# Edits to a minibinder against a Bdellovibrionota DUF4258 protein

The starting design is a 75-residue helical minibinder that sits against a helix of its target, a DUF4258 domain-containing protein from Bdellovibrionota.

Target sequence: MGLSDKRKRFYKIRANCKVVVRYHAYGDYPEREFTQLEIKNLVKYGNGRVTENDSPEAITESFLYFPKDDEDRECKLVVLLEEVEIEDENGTITKETIIVCSAYREV

Starting design: MSAKEKLREFILELLEEAGGNPEGFFPNNKNMLKIVKYYVYIVTGKDYDEMPEDELDDIEDEAFDIFMEVREENQ

The two are predicted to dock like this:
């Protein structure tokens, strides 16, 4: 999936999909002052550019998203789009999921 | 009144405090935190700050869903 397709899909699904925030994104660096809630809010309602994740150690299919926080500081979120199977009373359904792997403030 | 109906009313009050401008009512982290803290308390009776993040996940998602519904209804 190319960057243009990832960007379009991200903007299409973000308000209504499940956002999963890995502990590493908020818990390993408490000085960055992220919470799970803030990261979810940045994904669902933030406004920012999307770029390739060009790191040679990048997670396959991840990309970078640069929303601004409440104080107009640019953040960098490492984002991955996945399909997750969820079981409900009607059987197994597939839901698109946004996973936040890392978050950095003031990039 | 159900917890969800109470949350909807709370969100509408926040919209009124923002001057009722749907273009200007944007979910920033401060407003969303107020919404989530209120909802956590009315659903669980507990303080948001005392709960583990994994217990908050579903309640946060419900609050986001309700916020989006109210926002769409008031555009």
């Amino acid at each position: 999936m190319g960057l243009s397709d990832k960007r379009k899909r991200f903007y299409k699904i973000r308000a209504n999909c499940k956002v999963v925030v890995r502990y590493h994104a908020y818990g390993d660096y408490p000085e960055r002052e992220f919470t799970q809630l803030e990261i979810k809010n940045l994904v669902k309602y933030g406004n920012g550019r999307v770029t390739e994740n060009d790191s040679p150690e990048a997670i396959t299919e991840s990309f970078l998203y640069f929303p601004k926080d409440d104080e107009d500081r640019e953040c960098k979120l490492v984002v991955l789009l996945e399909e997750v199977e969820i079981e409900d009373e009607n059987g197994t359904i597939t839901k698109e999921t946004i996973i936040v792997c890392s978050a950095y403030r003031e990039v | 009144m159900s917890a969800k109906e109470k949350l909807r009313e709370f969100i509408l009050e926040l919209l009124e405090e923002a001057g009722g401008n749907p273009e200007g009512f944007f979910p920033n982290n401060k407003n969303m935190l107020k919404i989530v803290k209120y909802y956590v308390y009315i659903v669980t009776g507990k303080d948001y700050d005392e709960m583990p993040e994994d217990e908050l996940d579903d309640i946060e998602d419900e609050a986001f869903d309700i916020f989006m519904e109210v926002r769409e209804e008031n555009q």

The binder's second helix and the loop before it meet target L37, E38, N41, Y45 and D70. Its third helix sets acidic residues against target K18, Q36 and K40, and hydrophobic ones against target Y45. All structures and binding outcomes here are computed predictions, not measurements. Each mutant is compared with the parent sequence, the best design up to that point.

## 1. Y48->T

Versus the parent sequence, Y48->T is predicted to bind far worse. Binder Y48, in a loop, only grazes target L37, yet the threonine mutant cannot be placed reliably on the target. So faint a contact does not explain the loss; the ring may support the binder's own fold.

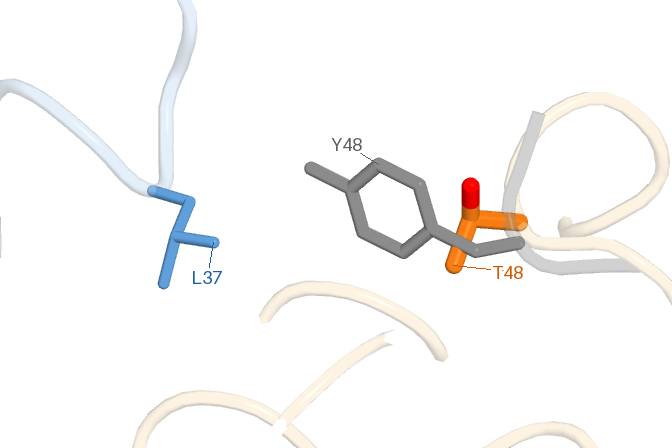
Y48->T near target L37, overlaid on the parent's pose, with the old side chain gray, the new one orange and target residues blue. In every panel, a dashed line is a polar contact in that particular model; the discussion ignores those that don't recur across predictions.

## 2. K30->R

If K30->R is built into the binder, the target is expected to find it an essentially unchanged partner. Arginine, in the second helix, keeps the backbone hydrogen bond to target D70 and adds salt bridges to target D70 and E71. These may be too exposed to water to count for much. K30 stays.

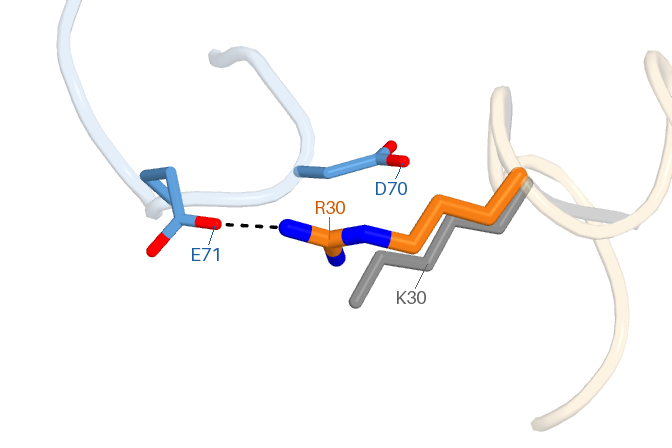
K30->R with target D70 and E71.

## 3. F26->L

With F26->L in the binder, predicted affinity rises. Both side chains rest against target Y45 from the loop. Elsewhere, binder E60 gains packing with target K40 and binder D61 pairs with target K44, while binder F64 loses contact with target L37, K40 and N41. The smaller leucine may let the binder settle differently, though these mixed changes give no clear cause. The edit is carried forward.

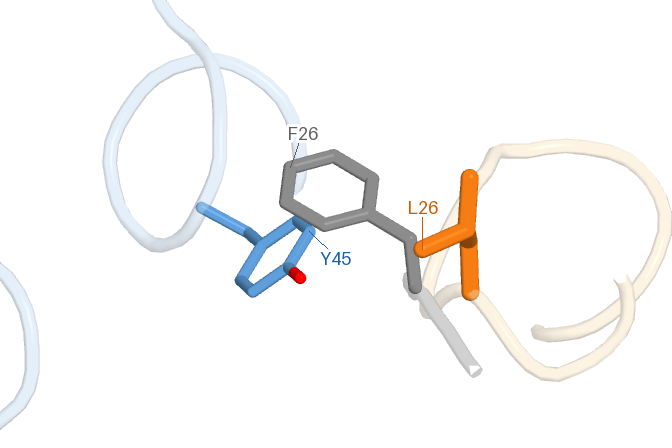
F26->L with target Y45.

## 4. P27->S

As for P27->S, the modelled binder holds the target far more loosely. The loop proline lies against target Y45, whereas serine leaves that ring and only brushes target D70. Binder N28 also loses its packing on target D70. Proline probably supplies both a nonpolar surface and a rigid loop, and it stays.

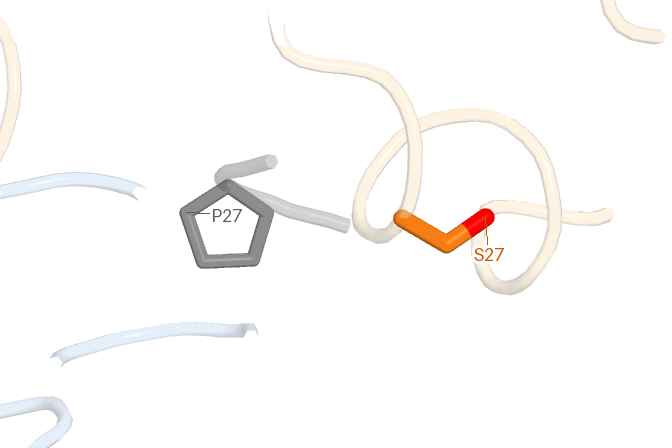
P27->S, with the parent overlaid on the new pose and no target residue near enough to draw.

## 5. P27->L/K30->H/E60->Y

With P27->L/K30->H/E60->Y, predicted affinity decreases sharply. No dependable pose emerges. The mutant replaces the loop proline, the lysine beside target D70, and the third-helix glutamate that bonds to target Q36 and K40. Any of these could be responsible, and none is kept.

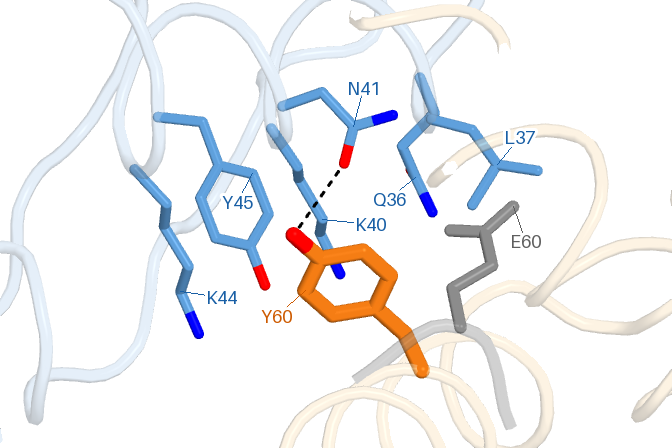
E60->Y with target Q36, L37, K40, N41, K44 and Y45.

## 6. L33->F

Against the parent sequence, L33->F is computed to bind far worse. Binder L33 packs against target L37 from the second helix, and with phenylalanine the binding position becomes uncertain. Both are hydrophobic, so the likely difficulty is fitting a larger, flat ring into this space. Leucine stays.

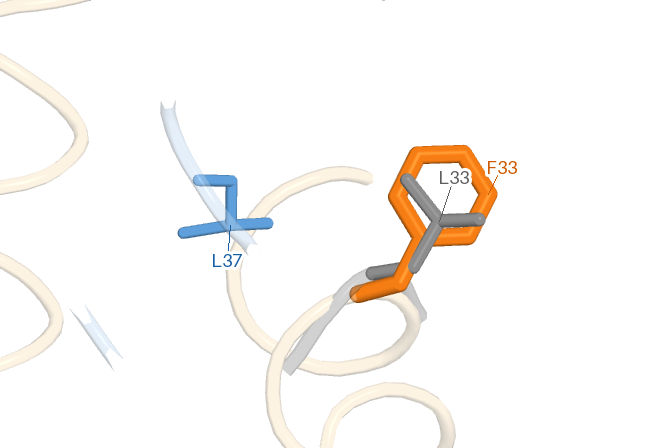
L33->F with target L37.

## 7. N29->F/M32->I/Y38->F

If N29->F/M32->I/Y38->F is introduced, the target is predicted to find the binder a tighter partner. All three edits lie in the second helix. Binder F29 keeps asparagine's contacts with target E38 and D70 and also reaches target L37. Binder I32 touches target L37 and N41 as methionine did, and binder position 38 has no lasting contact in either form.

Binder F64 regains target L37, K40 and N41, while binder L26 leaves target Y45 and binder D61 loses its salt bridge to target K44. Better burial of target L37 is a plausible cause, but no edit is tested alone. All three are carried forward.

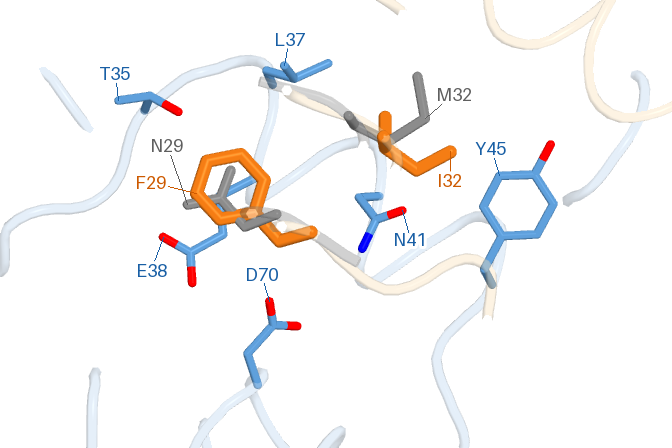
N29->F/M32->I with target T35, L37, E38, N41, Y45 and D70.

## 8. M68->H

When M68->H goes into the binder, modelled affinity rises. Late in the third helix, methionine's packing on target A15 gives way to a histidine hydrogen bond with target N16, although binder E60 loses its packing on target K40. A polar ring may suit this target loop better than a greasy chain. The edit joins the parent sequence.

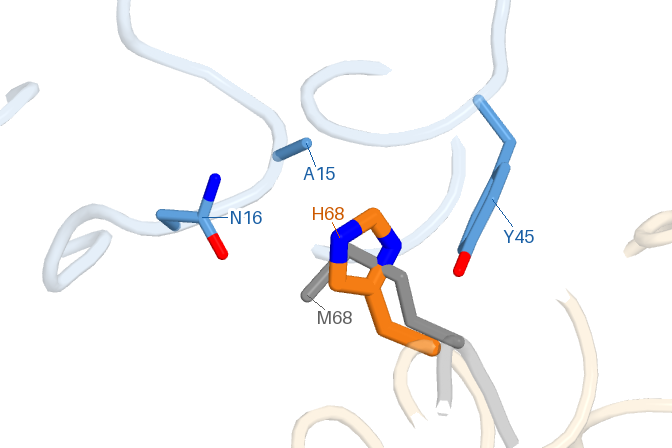
M68->H with target A15, N16 and Y45.

## 9. P27->S

As for P27->S in this newer parent, the predicted grip on the target is looser. Serine gives up proline's packing on target Y45 and its backbone hydrogen bond to target N41, and only skims target D70. The penalty is milder than before, perhaps because neighbouring residues now help hold the site. Proline stays.

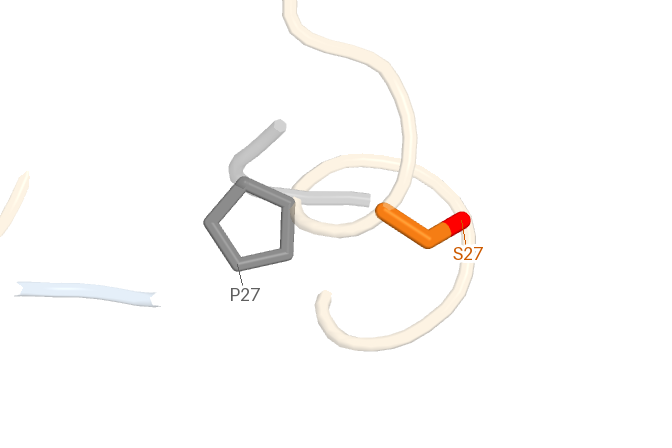
P27->S, with the parent overlaid on the new pose and no target residue within drawing range.

## 10. D47->E

With D47->E, affinity is expected to stay put. Neither acid makes a lasting target contact from this loop, and the charge is conserved. Binder Y48 loses target L37 and binder H68 loses its bond to target N16, which suggests that neither contact is essential. D47 stays.

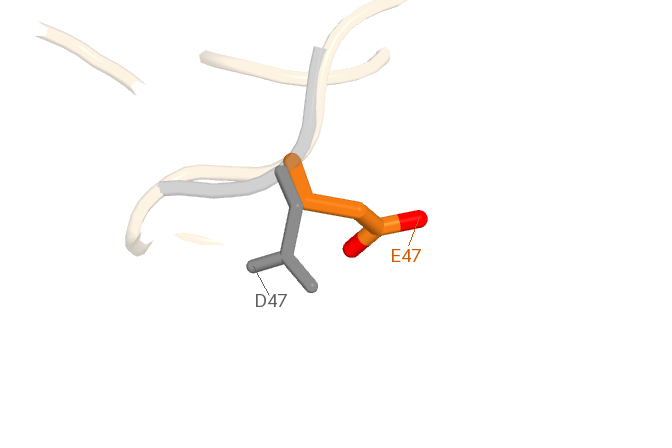
D47->E, with no target residue near enough to draw.

## 11. F29->K/E60->D/F67->L

Versus the parent sequence, F29->K/E60->D/F67->L is predicted to bind far worse. Binder K29 gains a salt bridge to target E38 but no longer covers target L37. The shorter binder D60 loses the hydrogen bond to target Q36 and the salt bridge to target K40, while binder L67 still meets target Y45. The new charge pair apparently cannot offset the losses, whose separate costs are unknown. None of the edits is kept.

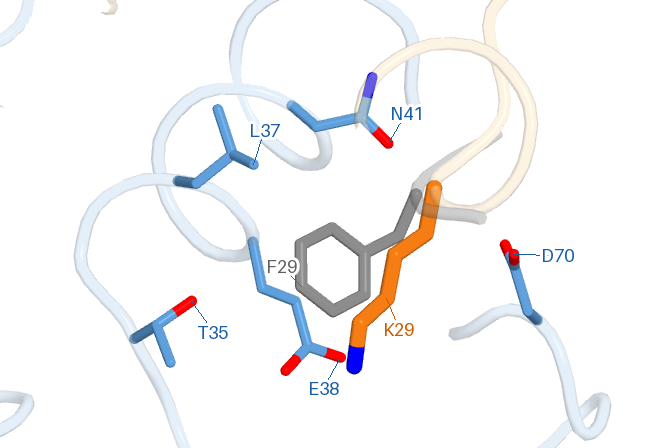
F29->K with target T35, L37, E38, N41 and D70.

## 12. E53->V

If E53->V is made, the target should find the binder a comparable partner, by prediction. Valine, in the third helix, keeps the packing on target Y26 and Q36 but drops the backbone hydrogen bond to target Q36. That bond and the negative charge both seem dispensable. The parent sequence is unchanged.

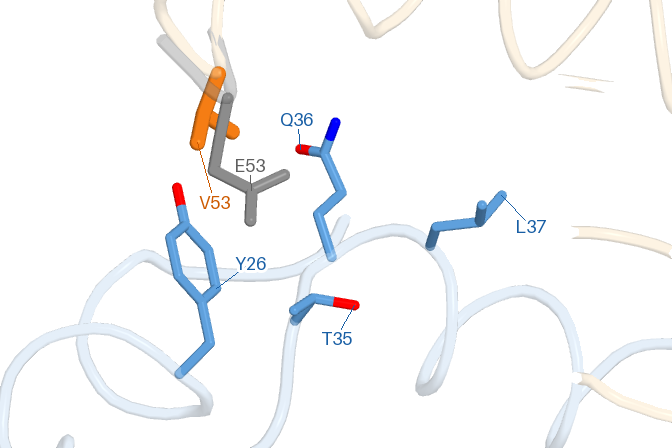
E53->V with target Y26, T35, Q36 and L37.

## 13. P27->F

When P27->F is put into the binder, computed affinity falls steeply. Despite its size, phenylalanine makes only glancing contact with target Y45, and binder positions 27 and 29 lose their backbone hydrogen bonds to target N41. Since both a small polar residue and a large hydrophobic one fare poorly, proline's shape and rigidity are probably what matter. It stays.

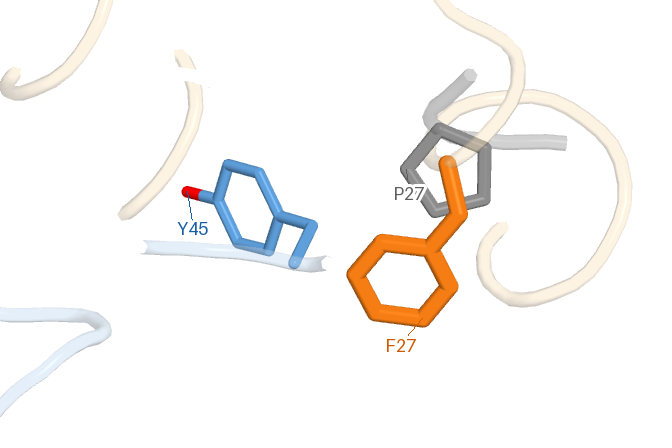
P27->F with target Y45.

## 14. M1->P

As for M1->P, the modelled binder holds the target about as well as the parent sequence does. Neither residue at the binder's N-terminus makes steady contact with the target, which fits the neutral result. The edit is not adopted.

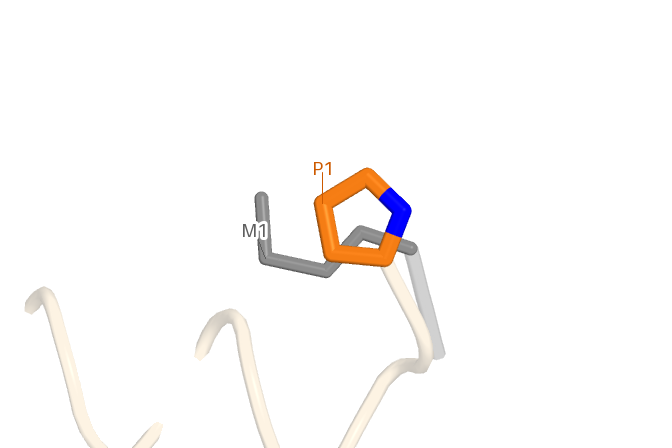
M1->P, with no target residue within drawing range.

## 15. I32->Q/D57->W/F67->L

With I32->Q/D57->W/F67->L, affinity is expected to drop sharply. The mutant has no trustworthy pose. It puts a polar group beside target L37, swaps the aspartate paired with target K18 and K40 for a bulky neutral ring, and shrinks a side chain on target Y45. Each could contribute, and none is kept.

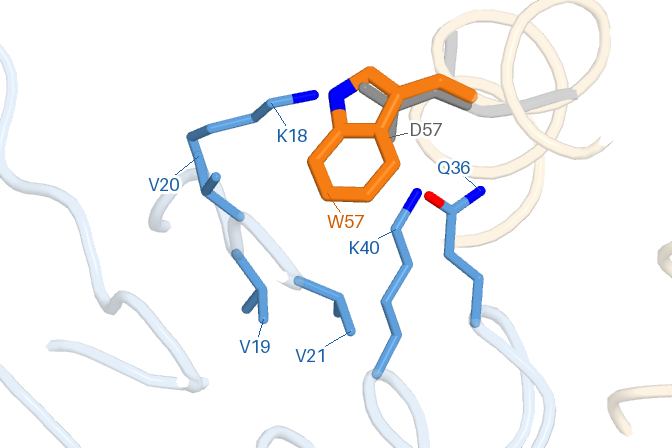
D57->W overlaid on the parent's pose, with target K18, V19, V20, V21, Q36 and K40.

## 16. F29->N/E53->I/E60->N

Compared with the parent sequence, F29->N/E53->I/E60->N is predicted to bind far worse. Its placement on the target is unresolved. The edits remove a ring from target L37 and the charge that binder E60 offers target K40. These are likelier causes than E53->I, given that valine is tolerated there, but the mutant cannot separate them. The parent sequence stands.

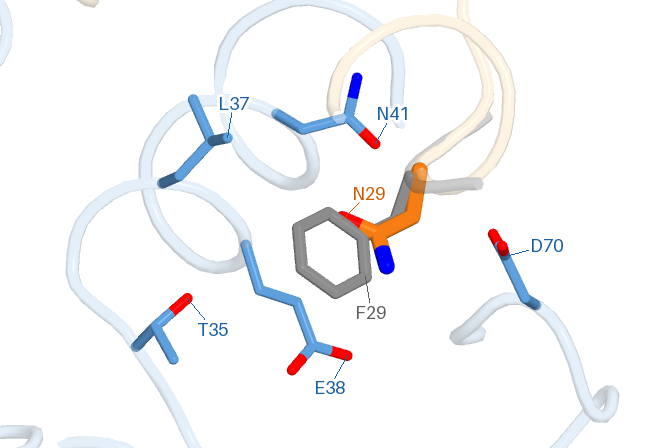
F29->N overlaid on the parent's pose, with target T35, L37, E38, N41 and D70.

## The final design and what the target favors

The best design carries F26->L/N29->F/M32->I/Y38->F/M68->H. It is predicted to bind far better than the start, with a confidently modelled interface.

Final design: MSAKEKLREFILELLEEAGGNPEGFLPNFKNILKIVKFYVYIVTGKDYDEMPEDELDDIEDEAFDIFHEVREENQ

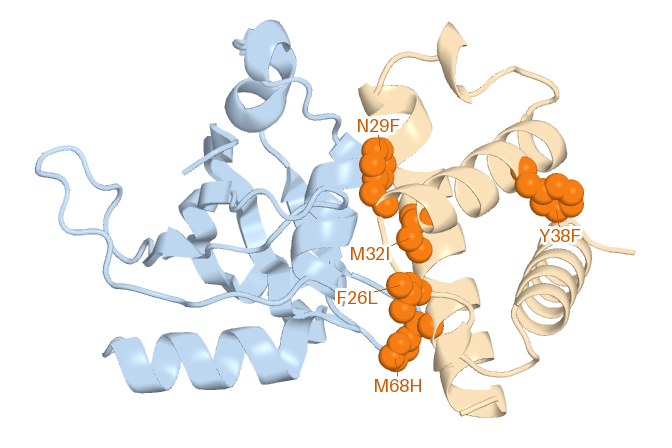
The final complex, with the target pale blue, the binder pale orange and side chains that differ from the start as orange spheres.

The predictions favor close hydrophobic packing around target L37, supplied by binder F29, I32, L33, V36 and F64. Target Y45 is covered by binder P27, F64, F67 and R71. Binder D57, E60 and D61 offer negative charge to the patch formed by target K18 and K40, though support for keeping D57 and E60 comes only from combined edits, and D61 is untested. Leucine is preferred to phenylalanine at binder position 26, and histidine to methionine at 68.

Binder positions 1, 30, 47 and 53 tolerate the single edits tried, and extra salt bridges from position 30 bring no predicted gain. The predictions argue against replacing binder P27, enlarging L33 to phenylalanine or shrinking Y48 to threonine. They also disfavor combinations that strip hydrophobic cover from target L37 while weakening the acidic contacts to target K40.